# Side-chain changes in a minibinder against a DprA winged helix domain-containing protein

The target was a DprA winged helix domain-containing protein from unclassified Acidobacteriota.

Target sequence: MIVPGDPIDQDALRVRHEFLDMPGLTVSVPQVARLFGLRSEHACAILETLEREHFLAQTPNGAYHLAPSHFEPSHRPTGS

Starting binder: MSEAERERLRRKLKEWIERMMSGAGADSGEPLSDEEVYEEFKEMLQGSPEYMRLFLEVFSEIIRSR

Folding the sequences together gives this model.
Amino acid sequence: MIVPGDPIDQDALRVRHEFLDMPGLTVSVPQVARLFGLRSEHACAILETLEREHFLAQTPNGAYHLAPSHFEPSHRPTGS
Amino acid sequence: MSEAERERLRRKLKEWIERMMSGAGADSGEPLSDEEVYEEFKEMLQGSPEYMRLFLEVFSEIIRSR
């Protein structure tokens, strides 16, 4: 019986946190693998999962970056 | 960006640069040369001139210290 949820899922949380730390970051699969000590296959799975969740978006070159937030900036006259 | 955020990012970038230079990776484990590290971070940070500037400062310090 194969049970998902081994310690490698902590790596996905670490990758997510790095994009929150540096919102302008753009990474490829090999870059994530190197920065976090992951197999390329696992780094790829993490990035694809984060893209499916709309947390990341992929460039035409295959790199990943934080998905654009589409909230409209509000500048209300009542605030400074 | 605040001074505290700037200092935190500098420490993060230092850790990442050192990791790439040491080759502590699961897949290949090969250290990257200085030139390779530079190119990797240029690609990763090209969307943020402020992060790129911080990287260049930290990278230069590491290289001069060796």

All structures and changes in binding described here were computed from modelled interfaces, not measured.

## The first helix, the following loop and their neighbours

The first variant, with histidine in place of binder Ala24 and tyrosine in place of Glu40, was predicted to bind worse than the starting design, which remained the reference. Ala24 had grazed target Arg34 and Gly37, whereas histidine made no lasting contact. Tyr40 lay against target Gln31 and Arg34 but gave up the glutamate's hydrogen bond to Gln31, and binder Met44 stopped packing against target Thr26. Trading a polar bond for bulk may have been costly, although either change could have been responsible.

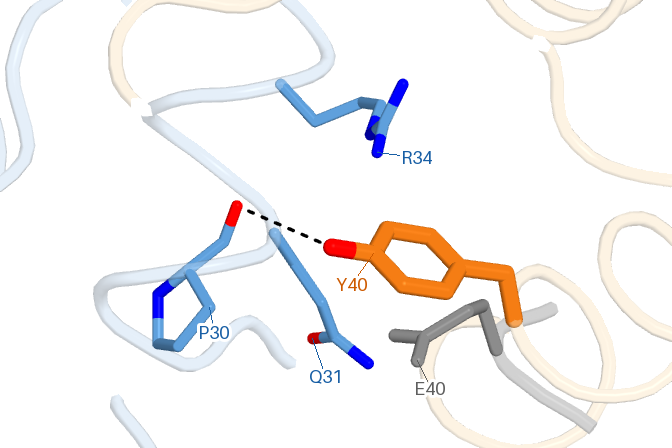
Tyrosine (orange) in place of binder Glu40 (gray), with target Pro30, Gln31 and Arg34 (blue). Dashes in these pictures mark polar contacts in a single prediction; the text goes by what most predictions agree on, which may be fewer bonds.

With phenylalanine in place of Met20 and proline in place of Ala26, the binder was predicted to bind better, and this variant became the reference. At the end of the first helix, Met20 had reached only target Leu35, while the ring also covered Gln31 and Arg34. In the loop, Pro26 added target Gly37 to the alanine's contacts with Leu38 and Arg39, and binder Ser28 settled against target Arg34. Broader packing and a stiffer loop were both plausible contributors.

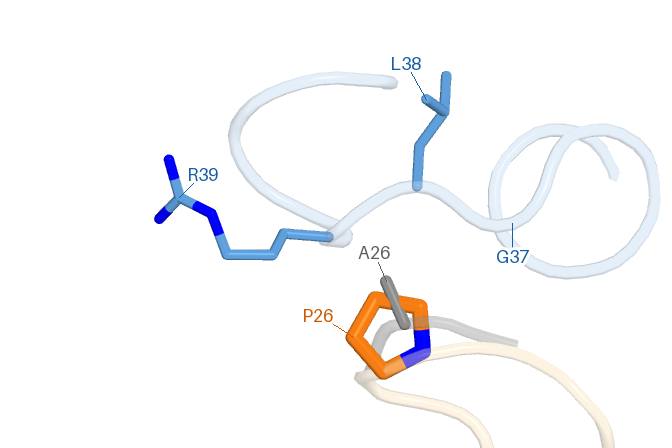
Proline in place of binder Ala26, with target Gly37, Leu38 and Arg39.

Proline in place of loop residue Ser28 left predicted binding about the same and was not kept. The serine's contact with target Arg34 disappeared, while binder Arg19 gained a hydrogen bond to the backbone of target Phe36. Either these effects offset each other or neither mattered much.

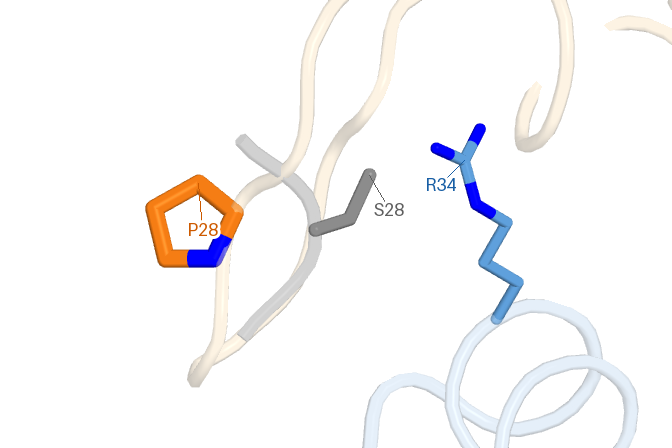
Proline in place of binder Ser28, with target Arg34.

A variant with methionine in place of Phe20 and glutamine in place of Asp27 was predicted to bind worse. Position 20 again touched only target Leu35, against which binder Arg19 now also packed. Asp27 had rested on target Arg39 and hydrogen-bonded to both the backbone and side chain of Ser40. The longer, neutral glutamine instead bonded to the backbone of target Gly37 and lay against Leu38. A short carboxylate suits a serine beside a basic residue, but its loss could not be separated from that of the ring.

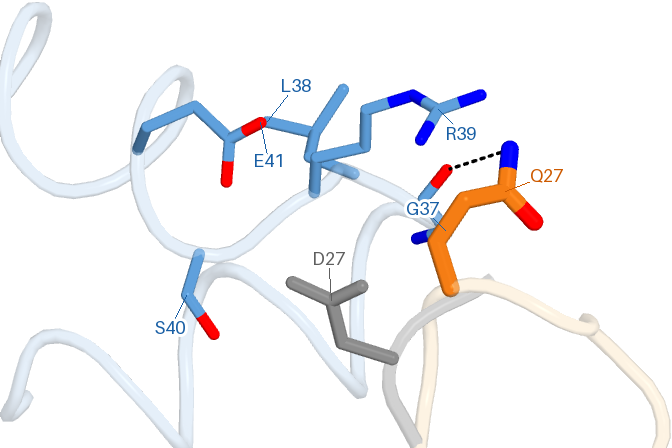
Glutamine in place of binder Asp27, with target Gly37, Leu38, Arg39, Ser40 and Glu41.

Predicted binding was essentially unchanged by proline in place of Glu3, so the reference stood. Neither residue engaged the target from the start of the first helix, where proline is often tolerated. A backbone hydrogen bond between binder Glu30 and target Arg34 vanished at no evident cost.

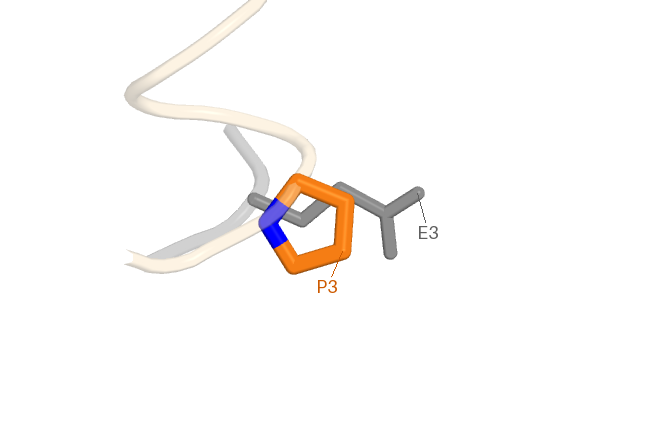
Proline in place of binder Glu3, with no target residue near enough to be drawn.

## The loop and the second helix

Phenylalanine in place of Leu32, together with asparagine in place of Met44, gave a variant predicted to bind far worse. In the reference, loop residue Leu32 lay against target Arg34. Met44, in the second helix, packed against target Val27 and Gln31 and formed a main-chain hydrogen bond with Thr26. The variant could not be placed reliably on the target, so its contacts were unknown. Crowding by the ring, or loss of a long nonpolar side chain at 44, might have disrupted the fit.

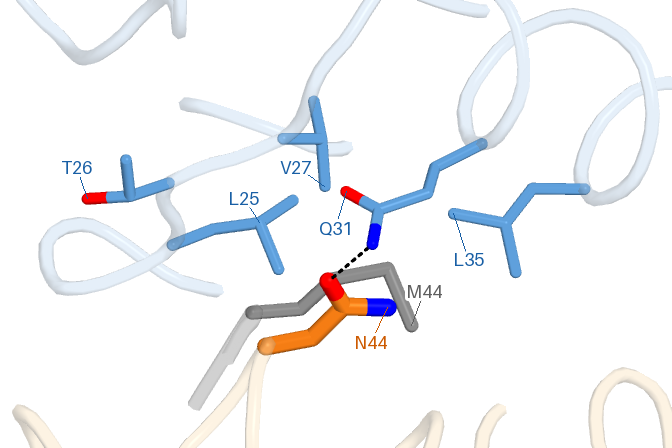
Asparagine in place of binder Met44, with target Leu25, Thr26, Val27, Gln31 and Leu35.

Alanine in place of Glu30 made no appreciable difference to predicted binding and was set aside. The backbone hydrogen bond from this loop position to target Arg34 was again lost, further suggesting that it contributed little.

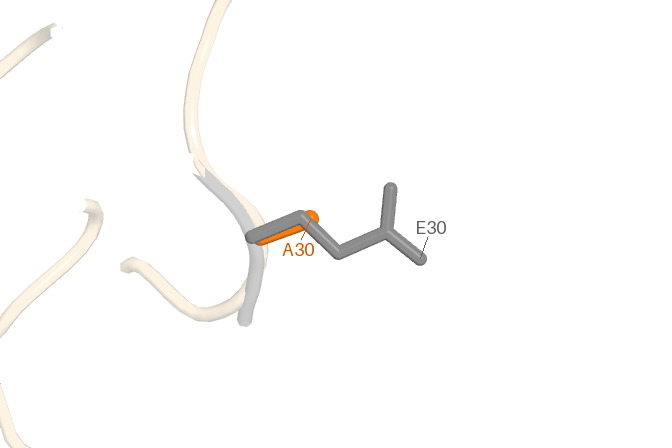
Alanine in place of binder Glu30, with no target residue near enough to be drawn.

With leucine in place of Pro26, the binder was predicted to bind about as well as the reference, which kept its proline. Leucine retained the contacts with target Leu38 and Arg39 but not Gly37. Neither that contact nor proline's rigidity therefore appeared essential.

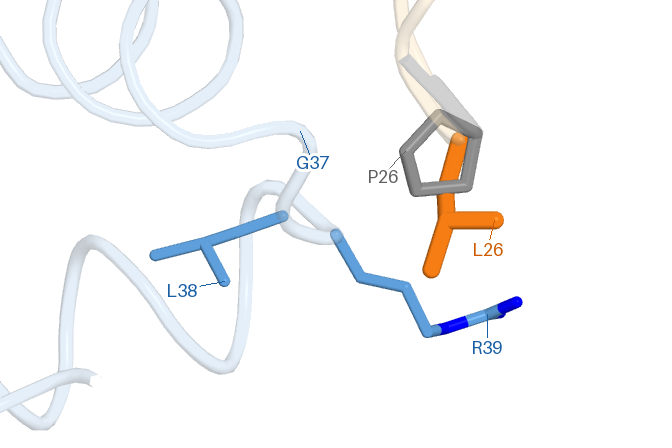
Leucine in place of binder Pro26, with target Gly37, Leu38 and Arg39.

## Helix contacts around target Met22 and Leu35

The variant carrying lysine in place of Phe20 and leucine in place of Tyr51 was predicted to bind far worse. Lysine only brushed target Arg34 and Leu35, and its charge was probably ill suited to an arginine and a leucine. In the third helix, Leu51 kept the tyrosine's contact with target Met22 but exchanged Pro23 for Gly24. The binder's loop also loosened: Pro26 and Asp27 left target Arg39, and Asp27 lost its bond to the Ser40 backbone. Two aromatic rings had been removed at once, so their separate roles were unresolved.

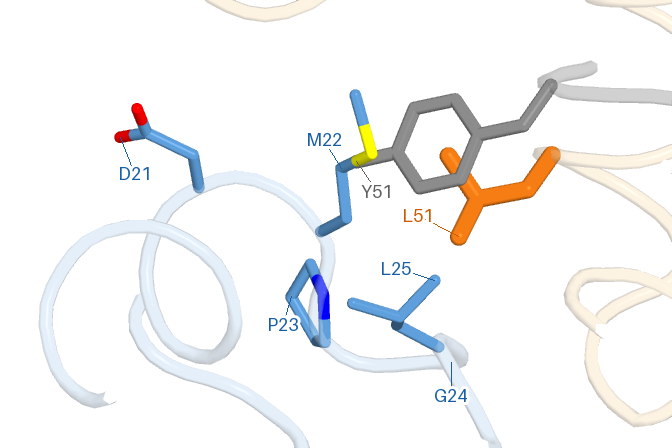
Leucine in place of binder Tyr51, with target Asp21, Met22, Pro23, Gly24 and Leu25.

Asparagine in place of Arg8, combined with phenylalanine in place of Leu45, left predicted binding roughly level, and neither was adopted. The first helix lost its Arg8 salt bridge to target Asp21. From the second helix, Phe45 packed against target Met22 and Leu25, which leucine had only skimmed, and binder Arg19 gained contact with target Leu35. The added nonpolar packing may have compensated for the lost ion pair.

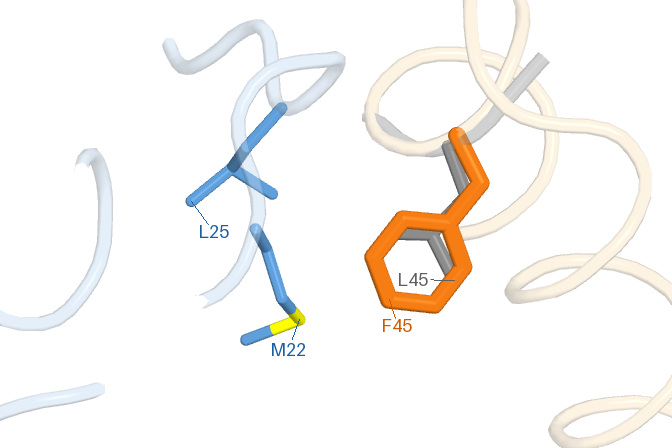
Phenylalanine in place of binder Leu45, with target Met22 and Leu25.

With arginine in place of Glu15, in the first helix, the binder was predicted to bind better, and this variant became the reference. Neither side chain made a persistent contact with the target. Binder Arg19 gained packing against target Leu35 and Glu30 lost its bond to target Arg34, but both shifts had occurred earlier without benefit, so the contacts did not explain the result. One possibility was longer-range attraction, since this helix faced the acidic target residues Glu18 and Asp21.

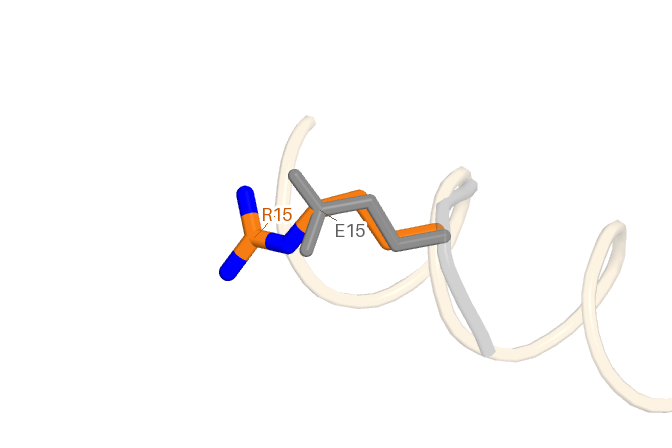
Arginine in place of binder Glu15, with no target residue near enough to be drawn.

Aspartate in place of Met44 was predicted to make binding far worse, and no dependable binding arrangement emerged. Methionine had packed against target Thr26, Val27 and Gln31 beside its main-chain bond to Thr26. A short, charged side chain would fill that space poorly and be costly to shield from water. This single change suggested that the earlier asparagine, also short and polar, could have been damaging by itself.

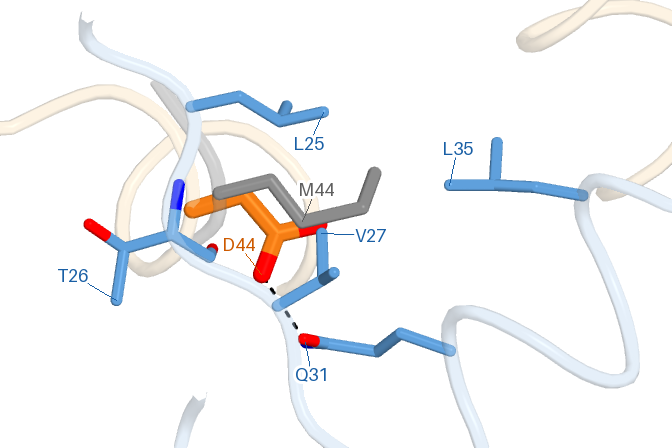
Aspartate in place of binder Met44, with target Leu25, Thr26, Val27, Gln31 and Leu35.

## The edges of the interface

Alanine in place of loop residue Gly25 had no clear effect on predicted binding and was not retained. Glycine had lightly touched target Gly37, whereas alanine rested against Ala33 and Arg34. There was evidently room for a methyl group, but little reward for it.

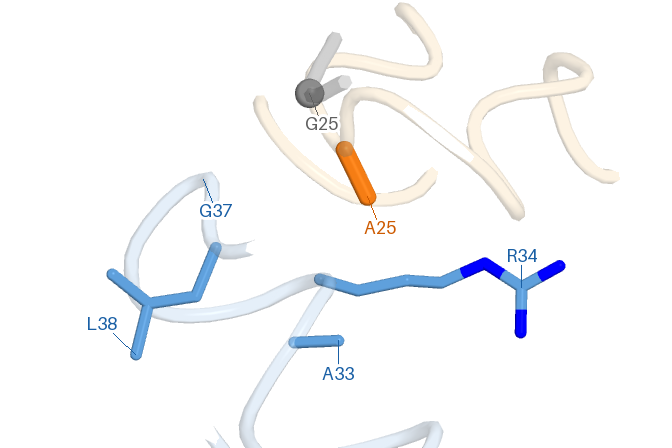
Alanine in place of binder Gly25, with target Ala33, Arg34, Gly37 and Leu38.

A variant with alanine in place of Ser22 and valine in place of Ser48 was predicted to bind much like the reference, which stood. Position 22 stayed clear of the target. In the loop after the second helix, Val48 turned a glancing contact with target Gly24 into packing. Binder Tyr51 gained a hydrogen bond to the backbone of target Pro23, while Asp27 stopped packing against target Ser40. These small gains and losses may have balanced.

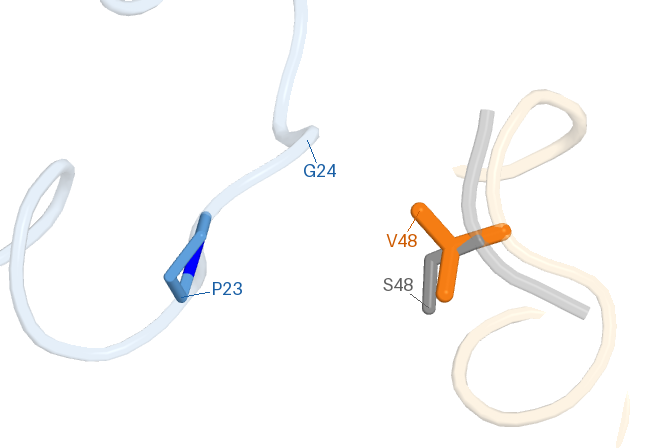
Valine in place of binder Ser48, with target Pro23 and Gly24.

Alanine in place of Gly25, now paired with valine in place of Ile63, again left predicted binding about the same, and neither was kept. Ala25 repeated its contacts with target Ala33 and Arg34. Position 63, in the third helix, did not engage the target with either side chain.

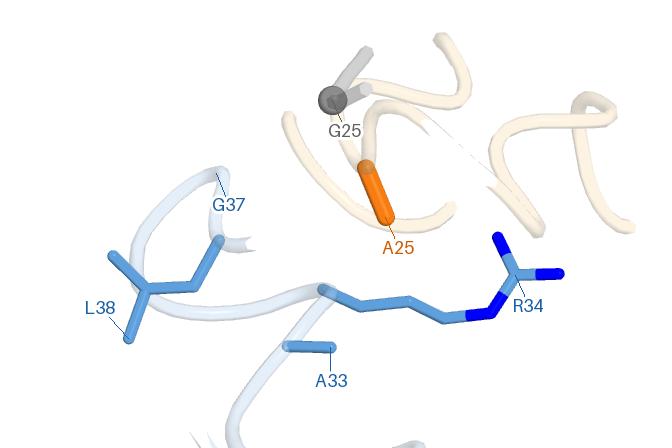
Alanine in place of binder Gly25, with target Ala33, Arg34, Gly37 and Leu38.

Arginine in place of Glu7 and leucine in place of Ser28 together produced no real shift in predicted binding, and the reference was retained. Leu28 lay more fully against target Arg34 than serine had, while position 7 made no stable contact before or after. Reversing a charge in the first helix thus did not guarantee a gain.

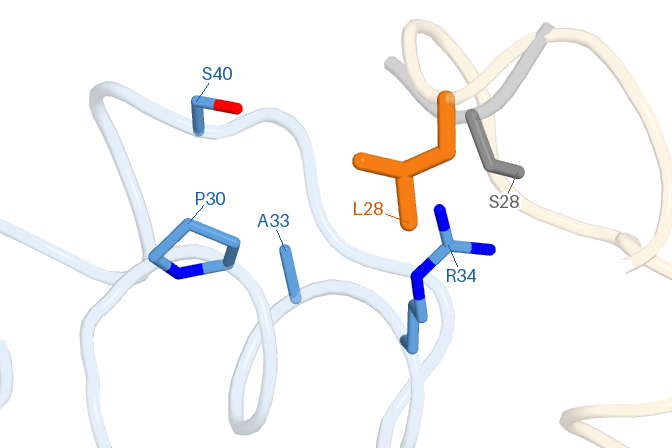
Leucine in place of binder Ser28, with target Pro30, Ala33, Arg34 and Ser40.

## The target-facing side of the first helix

With isoleucine in place of Leu13, predicted binding stayed about level, and leucine was kept. A faint contact with target Met22 disappeared, as did the packing of binder Asp27 against target Ser40. Both appeared dispensable.

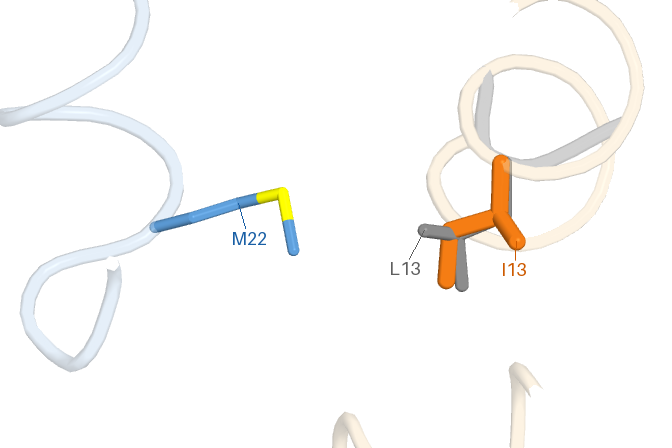
Isoleucine in place of binder Leu13, with target Met22.

Isoleucine in place of Phe20 yielded a variant predicted to bind far worse. The ring had spanned target Arg34 and Leu35, but isoleucine reached only Leu35, and binder Arg19 lost its hydrogen bond to the backbone of target Arg34. New packing by binder Glu40 on target Gln31, and by binder Met44 on target Leu35, did not compensate. Nonpolar character alone was apparently insufficient, and the ring's reach and flat face probably mattered.

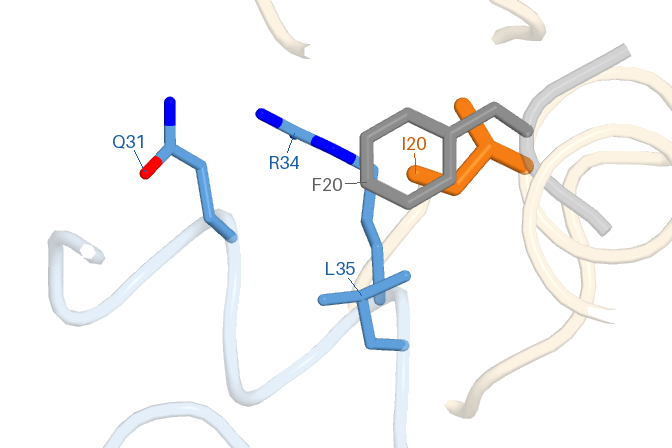
Isoleucine in place of binder Phe20, with target Gln31, Arg34 and Leu35.

The combination of arginine in place of Lys12 and valine in place of Phe20 was predicted to bind far worse. Arg12 preserved the lysine's salt bridges to target Glu18 and Asp21 and added packing against Asp21, while Val20 touched Arg34 but not Leu35. Binder Glu40 gained a salt bridge to target Arg34, and binder Phe41 and Met44 met target Leu35. However, binder Arg8, Arg19 and Tyr51 lost their respective contacts with target Asp21, Arg34 and Pro23. Given the isoleucine result, valine was the likelier cause, though it was not tested alone.

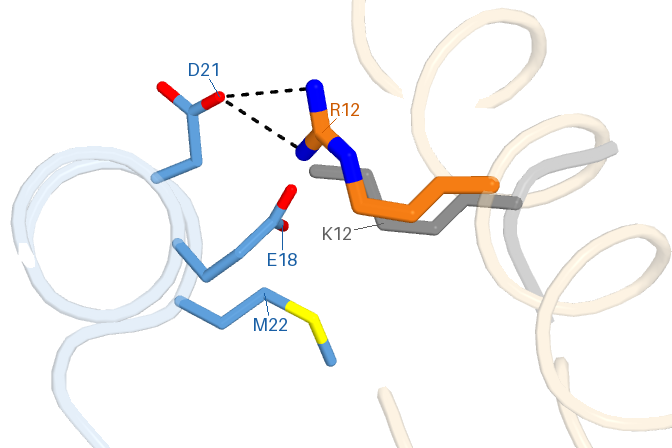
Arginine in place of binder Lys12, with target Glu18, Asp21 and Met22.

## What the predictions favored

The best design carried arginine in place of Glu15, phenylalanine in place of Met20 and proline in place of Ala26. It was predicted to bind far better than the starting design, with a confidently modelled interface.

Final binder: MSEAERERLRRKLKRWIERFMSGAGPDSGEPLSDEEVYEEFKEMLQGSPEYMRLFLEVFSEIIRSR

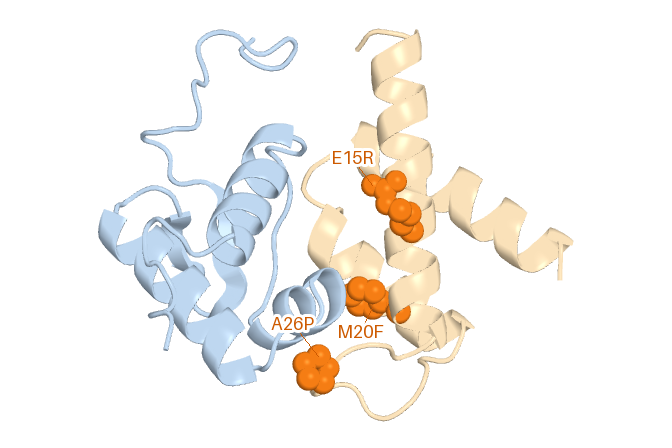
The final complex, with the target in pale blue, the binder in pale orange and the side chains that differ from the start as orange spheres.

The predictions favored an aromatic ring at binder position 20, across target Arg34 and Leu35, and a long nonpolar side chain at 44, against target Thr26, Val27 and Gln31. These had the clearest support from single changes. Binder Leu9, Trp16 and Tyr51 covered the nonpolar patch around target Met22, although none was varied alone.

Around this core, the favored design set binder Arg8 and Lys12 against the target's acidic Glu18 and Asp21, with Arg15 nearby. Binder Arg19 bonded to the target backbone at Arg34 and Leu35, binder Asp27 to target Ser40, and binder Glu40 and Glu43 to target Gln31. Position 26 accepted proline or leucine, and extra packing at the edges brought no clear predicted gain. The models argued most strongly against branched aliphatic side chains such as isoleucine at 20 and short polar or charged ones at 44, and more tentatively against giving up the hydrogen-bonding carboxylates at 27 and 40.